Designing a minibinder against shikimate kinase

A leucine in one of the target's loops, surrounded by side chains from two binder helices, is the landmark of this site. Nearby lie a cluster of arginines and a helix bearing a phenylalanine. The target is shikimate kinase from Planctomycetota, and the binder has 78 residues.

Target sequence: MNTDRIYLTGYRGTGKTTVGKLISAQLATECVDLDDVIEQAAGKSIREIFAEGGEELFRNWESRCLGQVAADQARGRVISLGGGAILRDQNRQVIRQTGVCIWLTAGADVIADRLSTDQTTGQRRPALTDLSAVEEIRELLARREPLYRQSADFVLETDQKSPEQLAAEVVAWLSE

Starting binder: MPRRRNWNEAQKEYFYRMAKAVQREYAGYEELDEIVERYEEILLMPDGEAQQDAIQDVYFTMLEYYDEIWYYDHGLNF

The two are predicted to dock like this:
């Protein structure tokens, strides 16, 4: 069993894949985005997986693919996880057994700003309530935070740091 | 830390309108249909602590689901 994996977890908008690629370059390895692995294995987009069988089907694909990348010695060592990958205890156990876990964290307002950066017309997810999108993200983060914290061997605060600075912090921590 | 919120009638109606809008946006998503149906049943409960607890549960269920599907749909899961 491989025990050398470097997992990046955290809510979306924290830069997991960008930082993961920079870490992998410094360690002469590759970064694997678990969402890409899921889509390749399923033969369809994650959106289509949700349409077909909802969150449960997606989480089943997610757990299956996590097990595959954790065991595969031919793939890169750095694994960028989707924000919900740590929700299942079985996934947290695989991560703990096969490597170290780094939680990329940011303030809800920072995440909301990153997610609202213009795609076409400055699109952002409509709020479900009279709260702002920032407040809804804060509520989601608060519910997930115990699981991120429980999973993390290192907490990487991303606010006001460049991806290069973040990668350097991780590489320095790994050298301890 | 999340705090419990008690919704007034306008807030219950606002969330219903938004939940129906999401349901229309993602027509054919069976799980969304189930969430909306559950909320419609909750709206028939008498106002009180039991209804408020049920509202909070369904709100977070919908929020977690919508947050995932919307960002995957728009390619913003980075």
């Amino acid at each position: 069993m491989n025990t050398d994996r470097i997992y990046l977890t955290g809510y979306r908008g924290t830069g997991k894949t960008t930082v993961g690629k920079l870490i992998s370059a410094q360690l002469a390895t590759e970064c694997v985005d678990l969402d890409d692995v899921i889509e390749q294995a399923a033969g369809k987009s994650i959106r289509e997986i949700f349409a077909e069988g909802g969150e449960e089907l997606f989480r089943n694909w997610e757990s299956r693919c996590l097990g595959q990348v954790a065991a595969d010695q031919a793939r890169g060592r750095v694994i960028s996880l989707g924000g919900g990958a740590i929700l299942r205890d079985q996934n947290r156990q695989v991560i703990r057994q096969t490597g170290v876990c780094i939680w990329l964290t940011a303030g809800a307002d920072v995440i909301a700003d990153r997610l609202s950066t213009d795609q076409t017309t400055g699109q952002r997810r409509p709020a479900l309530t009279d709260l702002s999108a920032v407040e809804e993200i804060r509520e989601l983060l608060a519910r997930r935070e115990p699981l991120y914290r429980q999973s993390a061997d290192f907490v990487l605060e991303t606010d006001q740091k460049s991806p290069e600075q973040l990668a350097a912090e991780v590489v320095a921590w790994l050298s301890e | 830390m999340p705090r419990r919120r008690n919704w007034n009638e306008a807030q219950k109606e606002y969330f219903y309108r938004m939940a129906k809008a999401v349901q229309r946006e993602y027509a054919g998503y069976e799980e969304l249909d189930e969430i909306v149906e559950r909320y419609e049943e909750i709206l028939l409960m008498p106002d009180g602590e039991a209804q408020q607890d049920a509202i909070q549960d369904v709100y977070f269920t919908m929020l977690e689901y919508y947050d995932e599907i919307w960002y995957y749909d728009h390619g913003l899961n980075f």

Every structure and outcome here is a computed prediction, untested by experiment. Mutations are always in the binder, and each design is made from, and compared with, the best design so far.

1. Would leucine in place of Asn77 make a stronger or a weaker candidate for binding? Neither; the prediction is about the same. Asn77, in the binder's tail, hydrogen-bonds to the target's Arg12, whereas leucine finds no lasting partner. That bond seems dispensable, and the starting design stays.

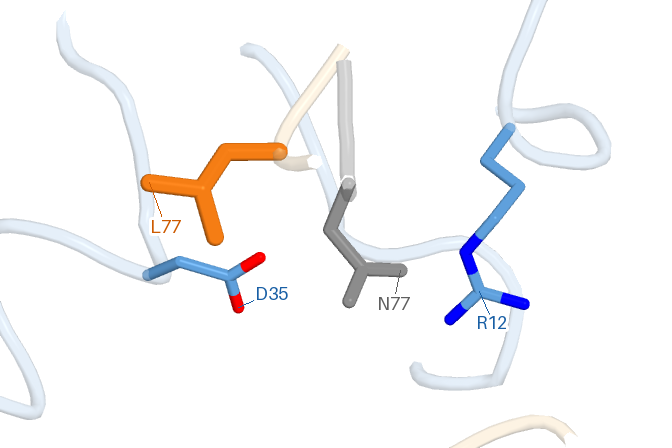
Leucine in place of Asn77 near target Arg12 and Asp35, with the old side chain gray, the new one orange and target residues blue. The close-ups each come from a single predicted structure, whose polar contacts are dashed; some don't hold up in repeat predictions, and the text doesn't count them.

2. Is a design with tyrosine in place of Glu64, methionine in place of Tyr72 and asparagine in place of His74 a weaker or stronger partner? Weaker, by prediction. In the binder's third helix, position 64 trades a salt bridge with target Arg143 and contact with Leu140 for contact with Arg144. Met72 touches target Ile46, Arg47 and Phe50, but lacks tyrosine's hydrogen bond to Asp35 and its contact with Phe58. Position 74 only grazes the target either way. The lost polar bonds may matter, though no mutation can be singled out.

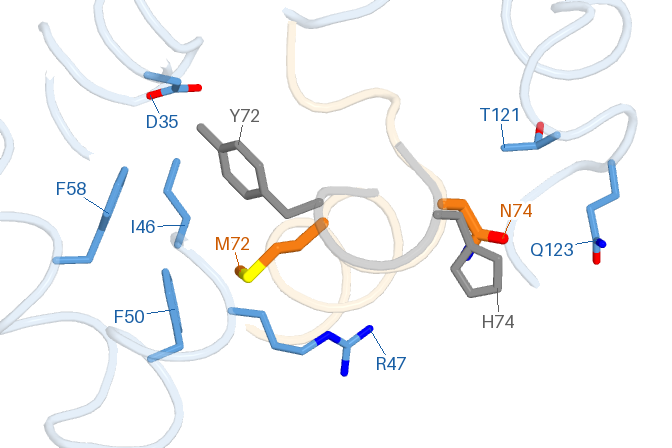
Methionine in place of Tyr72 and asparagine in place of His74, with target Asp35, Ile46, Arg47, Phe50 and Phe58.

3. How would proline in place of Leu63 change the interaction? It is predicted to weaken it greatly. Leu63, in the third helix, nestles against target Leu128, Glu136 and Leu140. The variant cannot be placed reliably, so its contacts are unknown. Proline lacks a backbone hydrogen-bond donor and probably disrupts the helix.

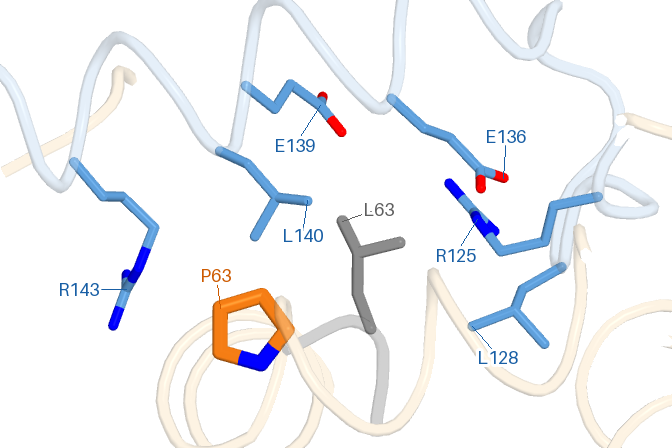
Proline in place of Leu63, laid onto the earlier design's pose beside target Leu128, Glu136 and Leu140.

4. What is the impact of histidine in place of Arg5 on binding strength? Predicted strength is essentially unaffected. Arg5, in the binder's opening loop, touches target Leu131 and forms a salt bridge with Glu139, while histidine holds no steady contact. These contacts apparently add little, and the mutation is not kept.

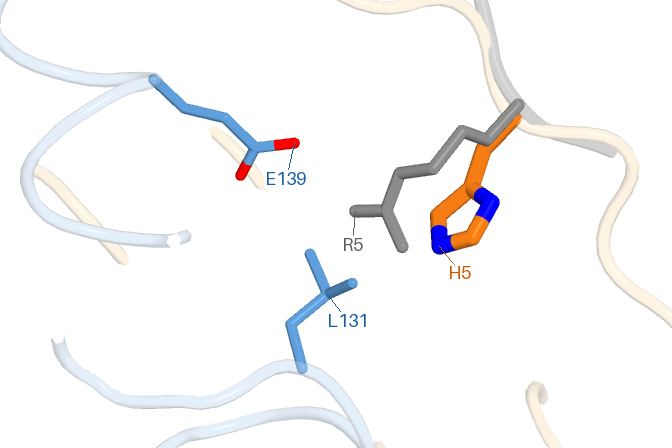
Histidine in place of Arg5, with target Leu131 and Glu139.

5. Does tyrosine in place of Leu63 weaken or strengthen the binder's grip? It weakens the modelled grip. Tyrosine keeps leucine's neighbours and adds a hydrogen bond to target Arg125. However, binder Arg5 swaps target Glu139 for Asp130, binder Tyr59 loses its bond to Glu139, and binder Asp67 leaves target Leu140. The larger ring may push the surrounding interface out of position.

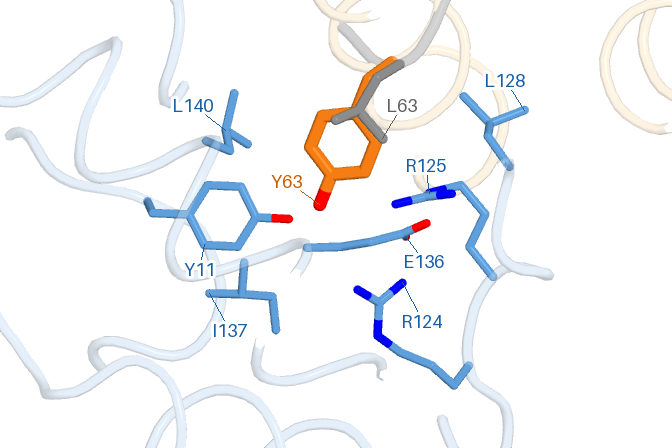
Tyrosine in place of Leu63, with target Arg125, Leu128, Glu136 and Leu140.

6. Would arginine in place of Met18 make a stronger or a weaker candidate? Stronger, the prediction suggests, and this becomes the best design so far. Methionine, in the first helix, simply rests against target Leu128, the landmark leucine. Arginine preserves that contact and hydrogen-bonds to the backbone of target Ala127, so its long stem and polar tip both seem useful. Elsewhere, binder Glu64 gains a salt bridge with target Arg144.

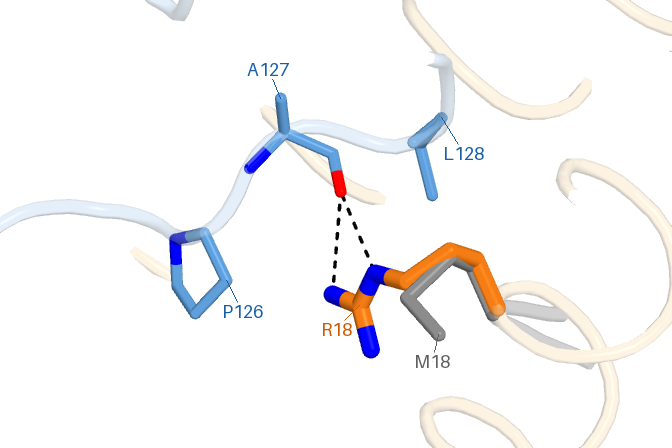
Arginine in place of Met18, with target Pro126, Ala127 and Leu128.

7. Is a design with glutamine in place of Tyr14 a weaker or stronger partner? Weaker, as modelled. This first-helix tyrosine lies against target Thr129 and Asp130. Glutamine bonds to the backbone of Asp130 but loses Thr129, whose backbone now bonds to binder Arg18. The added hydrogen bonds apparently do not make up for the ring's nonpolar cover.

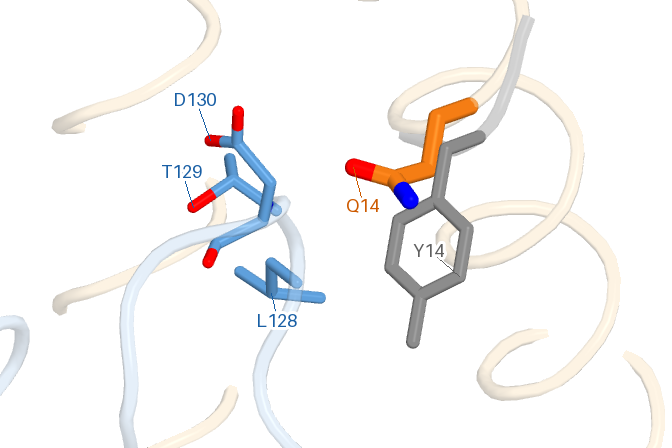
Glutamine in place of Tyr14, with target Leu128, Thr129 and Asp130.

8. How would leucine in place of Tyr14, with glutamine in place of both Glu31 and Tyr65, change the interaction? They are predicted to strengthen it, and all three are carried forward. Leu14 still covers target Thr129 and Asp130. Gln31, in the second helix, keeps a hydrogen bond to the backbone of target Glu55 and adds contact with Gly54. Gln65, in the third helix, gives up target Phe50 and only brushes Glu55. Removing a negative charge beside Glu55 may help, but the credit cannot be divided among the mutations.

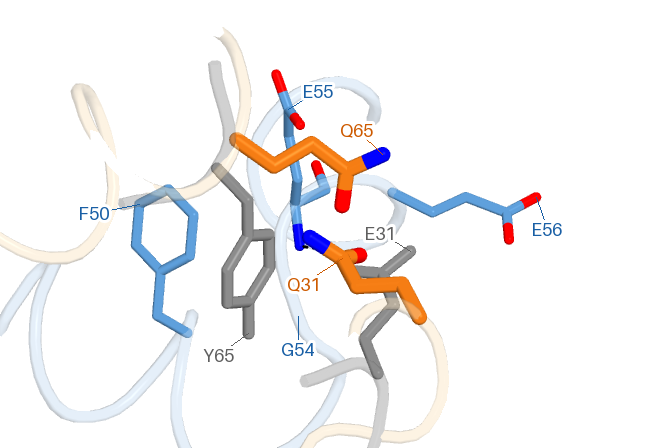
Glutamine in place of Glu31 and Tyr65, with target Phe50, Gly54, Glu55 and Glu56.

9. What does phenylalanine in place of Tyr29 do to binding strength? Computed strength stays about the same. From this binder loop, either ring leans on target Phe50 and Ala51, so the hydroxyl seems unnecessary. Elsewhere, binder Glu64 switches from target Arg144 to Arg143, and binder Arg5 loses its bridge to target Glu139. Tyrosine stays.

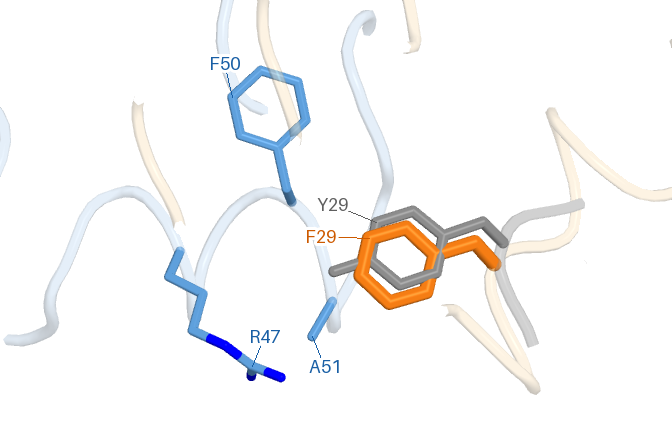
Phenylalanine in place of Tyr29, with target Arg47, Phe50 and Ala51.

10. Do leucine in place of Arg5, aspartate in place of Tyr29 and methionine in place of Ile69 loosen or tighten the grip? They loosen the predicted grip greatly. Leu5 still touches target Thr129 and Leu131 but lacks arginine's salt bridges to Asp130 and Glu139. Asp29 abandons target Phe50 and Ala51 and sits near the like-charged Glu55 and Glu56. Met69 keeps isoleucine's contact with Phe50. Exchanging a ring for an acid is a plausible cause, though it is not tested alone.

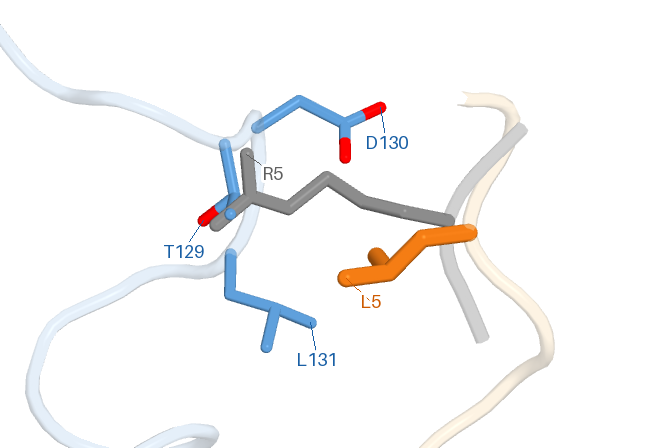
Leucine in place of Arg5 near target Thr129, Asp130 and Leu131, with the old binder laid onto the new pose.

11. Would glutamate in place of Arg18, asparagine in place of Leu63 and tryptophan in place of Asp67 make a stronger or a weaker candidate? Far weaker, by prediction. Glu18 loses the bonds to the backbone of target Ala127 and Thr129. Asn63 stays against target Leu128 and adds hydrogen bonds to Arg125 and Glu136. Trp67, in the third helix, reaches target Leu115, Ile137 and Leu140, but forfeits aspartate's hydrogen bond to Tyr11 and salt bridges with Arg12 and Arg125. The new contacts seem a poor exchange, with each mutation's share unknown.

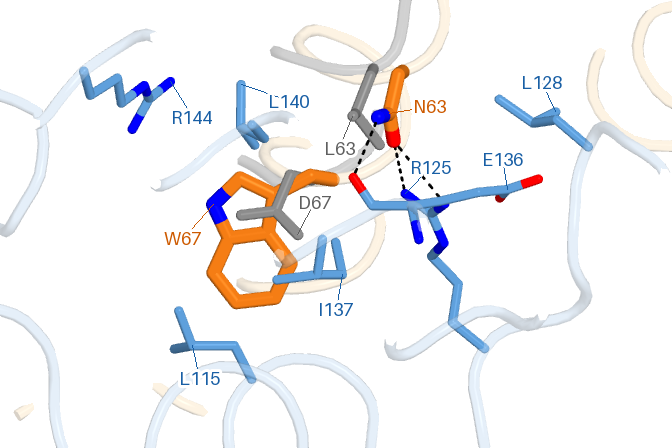
Tryptophan in place of Asp67 and asparagine in place of Leu63, with target Leu115, Arg125, Leu128, Glu136 and Leu140.

12. Is a design with leucine in place of Arg5, histidine in place of Gln11 and asparagine in place of Phe78 a weaker or stronger partner? Weaker, it appears from the model. Leu5 retains only target Leu131, while His11 preserves a hydrogen bond to target Asp130. At the binder's end, Asn78 keeps the backbone bond to target Gly13 but loses the ring's fit against Gly13 and Leu115. Since Arg5 proves replaceable in design 4, the missing ring is a reasonable but unconfirmed suspect.

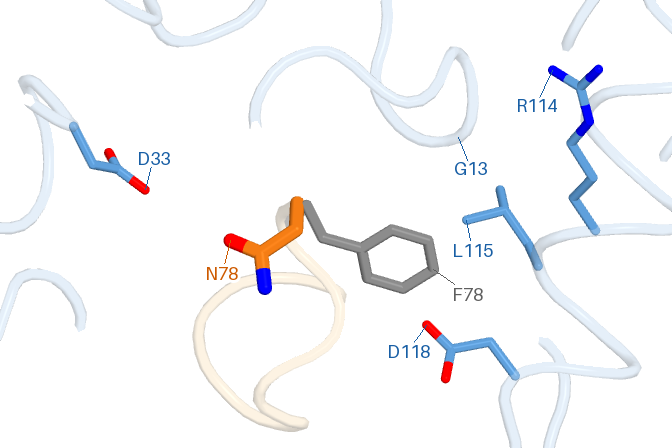
Asparagine in place of Phe78, with target Gly13, Arg114 and Leu115.

13. How would glutamate in place of Arg18, on its own, change the interaction? It is expected to weaken it. Glutamate still touches target Leu128 but cannot donate hydrogen bonds to the backbone of Ala127 and Thr129. Methionine cannot either, which suggests that these bonds are arginine's advantage.

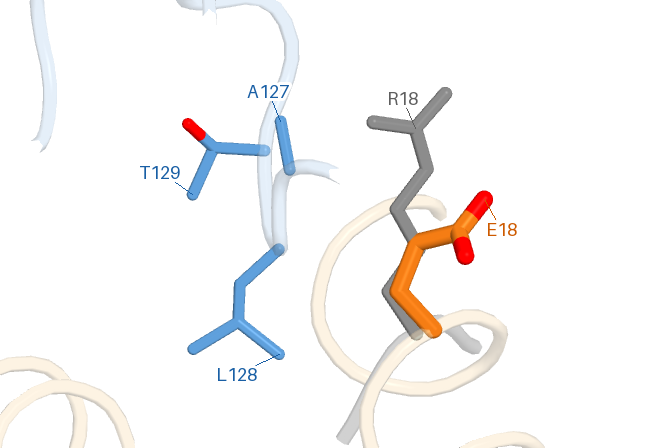
Glutamate in place of Arg18, with target Ala127, Leu128 and Thr129.

14. What is the impact of glycine in place of Leu63? Predicted binding strength decreases. Leucine sits against target Leu128 and Glu136, whereas glycine hardly reaches the target and tends to destabilize helices. With tyrosine and proline also faring worse, this spot seems to suit a medium-sized, helix-friendly nonpolar residue.

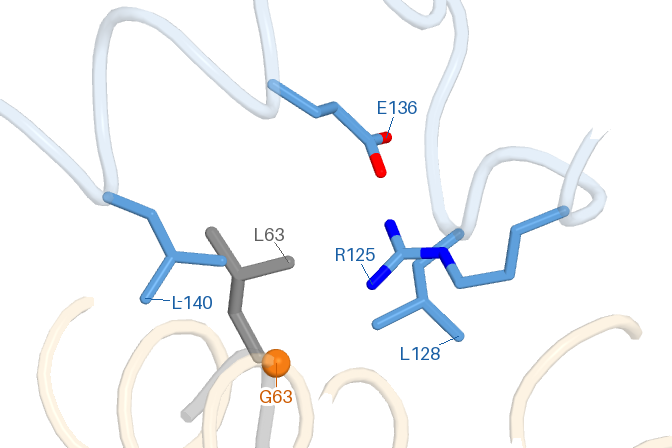
Glycine in place of Leu63, with target Arg125, Leu128, Glu136 and Leu140.

15. Do leucine in place of Arg5, glutamate in place of Asp67 and aspartate in place of Tyr72 weaken or strengthen the grip? They weaken the computed grip greatly. Leu5 scarcely meets the target. Glu67 holds target Tyr11 and Arg125 but loses the salt bridge with Arg12. Asp72 only skims target Arg47, surrendering tyrosine's contacts with Asp35, Ile46, Phe50 and Phe58. Vacating that largely nonpolar patch looks costly, although the mutations cannot be judged separately.

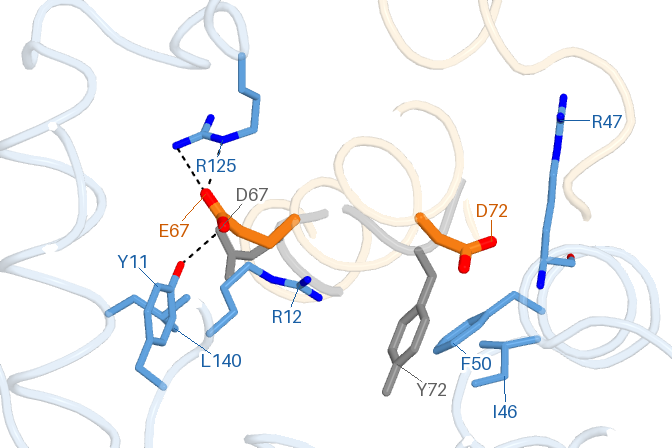
Glutamate in place of Asp67 and aspartate in place of Tyr72, with target Tyr11, Arg12, Ile46, Arg47, Phe50 and Arg125.

The best overall is design 8, which carries Leu14, Arg18, Gln31 and Gln65. It is predicted to be a far better binder than the starting design, and its interface is modelled with confidence.

Final binder: MPRRRNWNEAQKELFYRRAKAVQREYAGYEQLDEIVERYEEILLMPDGEAQQDAIQDVYFTMLEQYDEIWYYDHGLNF

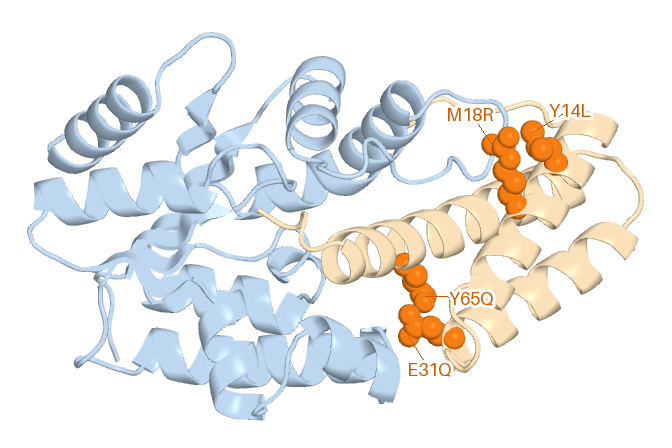
The final complex, with the target pale blue, the binder pale orange and the side chains that differ from the start as orange spheres.

What does this target want from a binder? The predictions favor an interface carried by the third helix, with leucine at position 63 against target Leu128. In the best design, acids at 64, 67 and 68 face the target's arginines, and Tyr72 spans target Asp35 and the patch around Phe50. Along the target loop from Ala127 to Asp130, the predictions favor a long hydrogen-bond donor, arginine, at binder position 18 and nonpolar cover at 14. Rings at 29, 72 and 78, aspartate at 67 and a neutral amide at 31 also look favorable, though that evidence comes from combined mutations. Positions 5 and 77 appear more tolerant. The predictions disfavor proline, glycine or tyrosine at 63, glutamate at 18 and glutamine at 14, even where the mutation adds a hydrogen bond.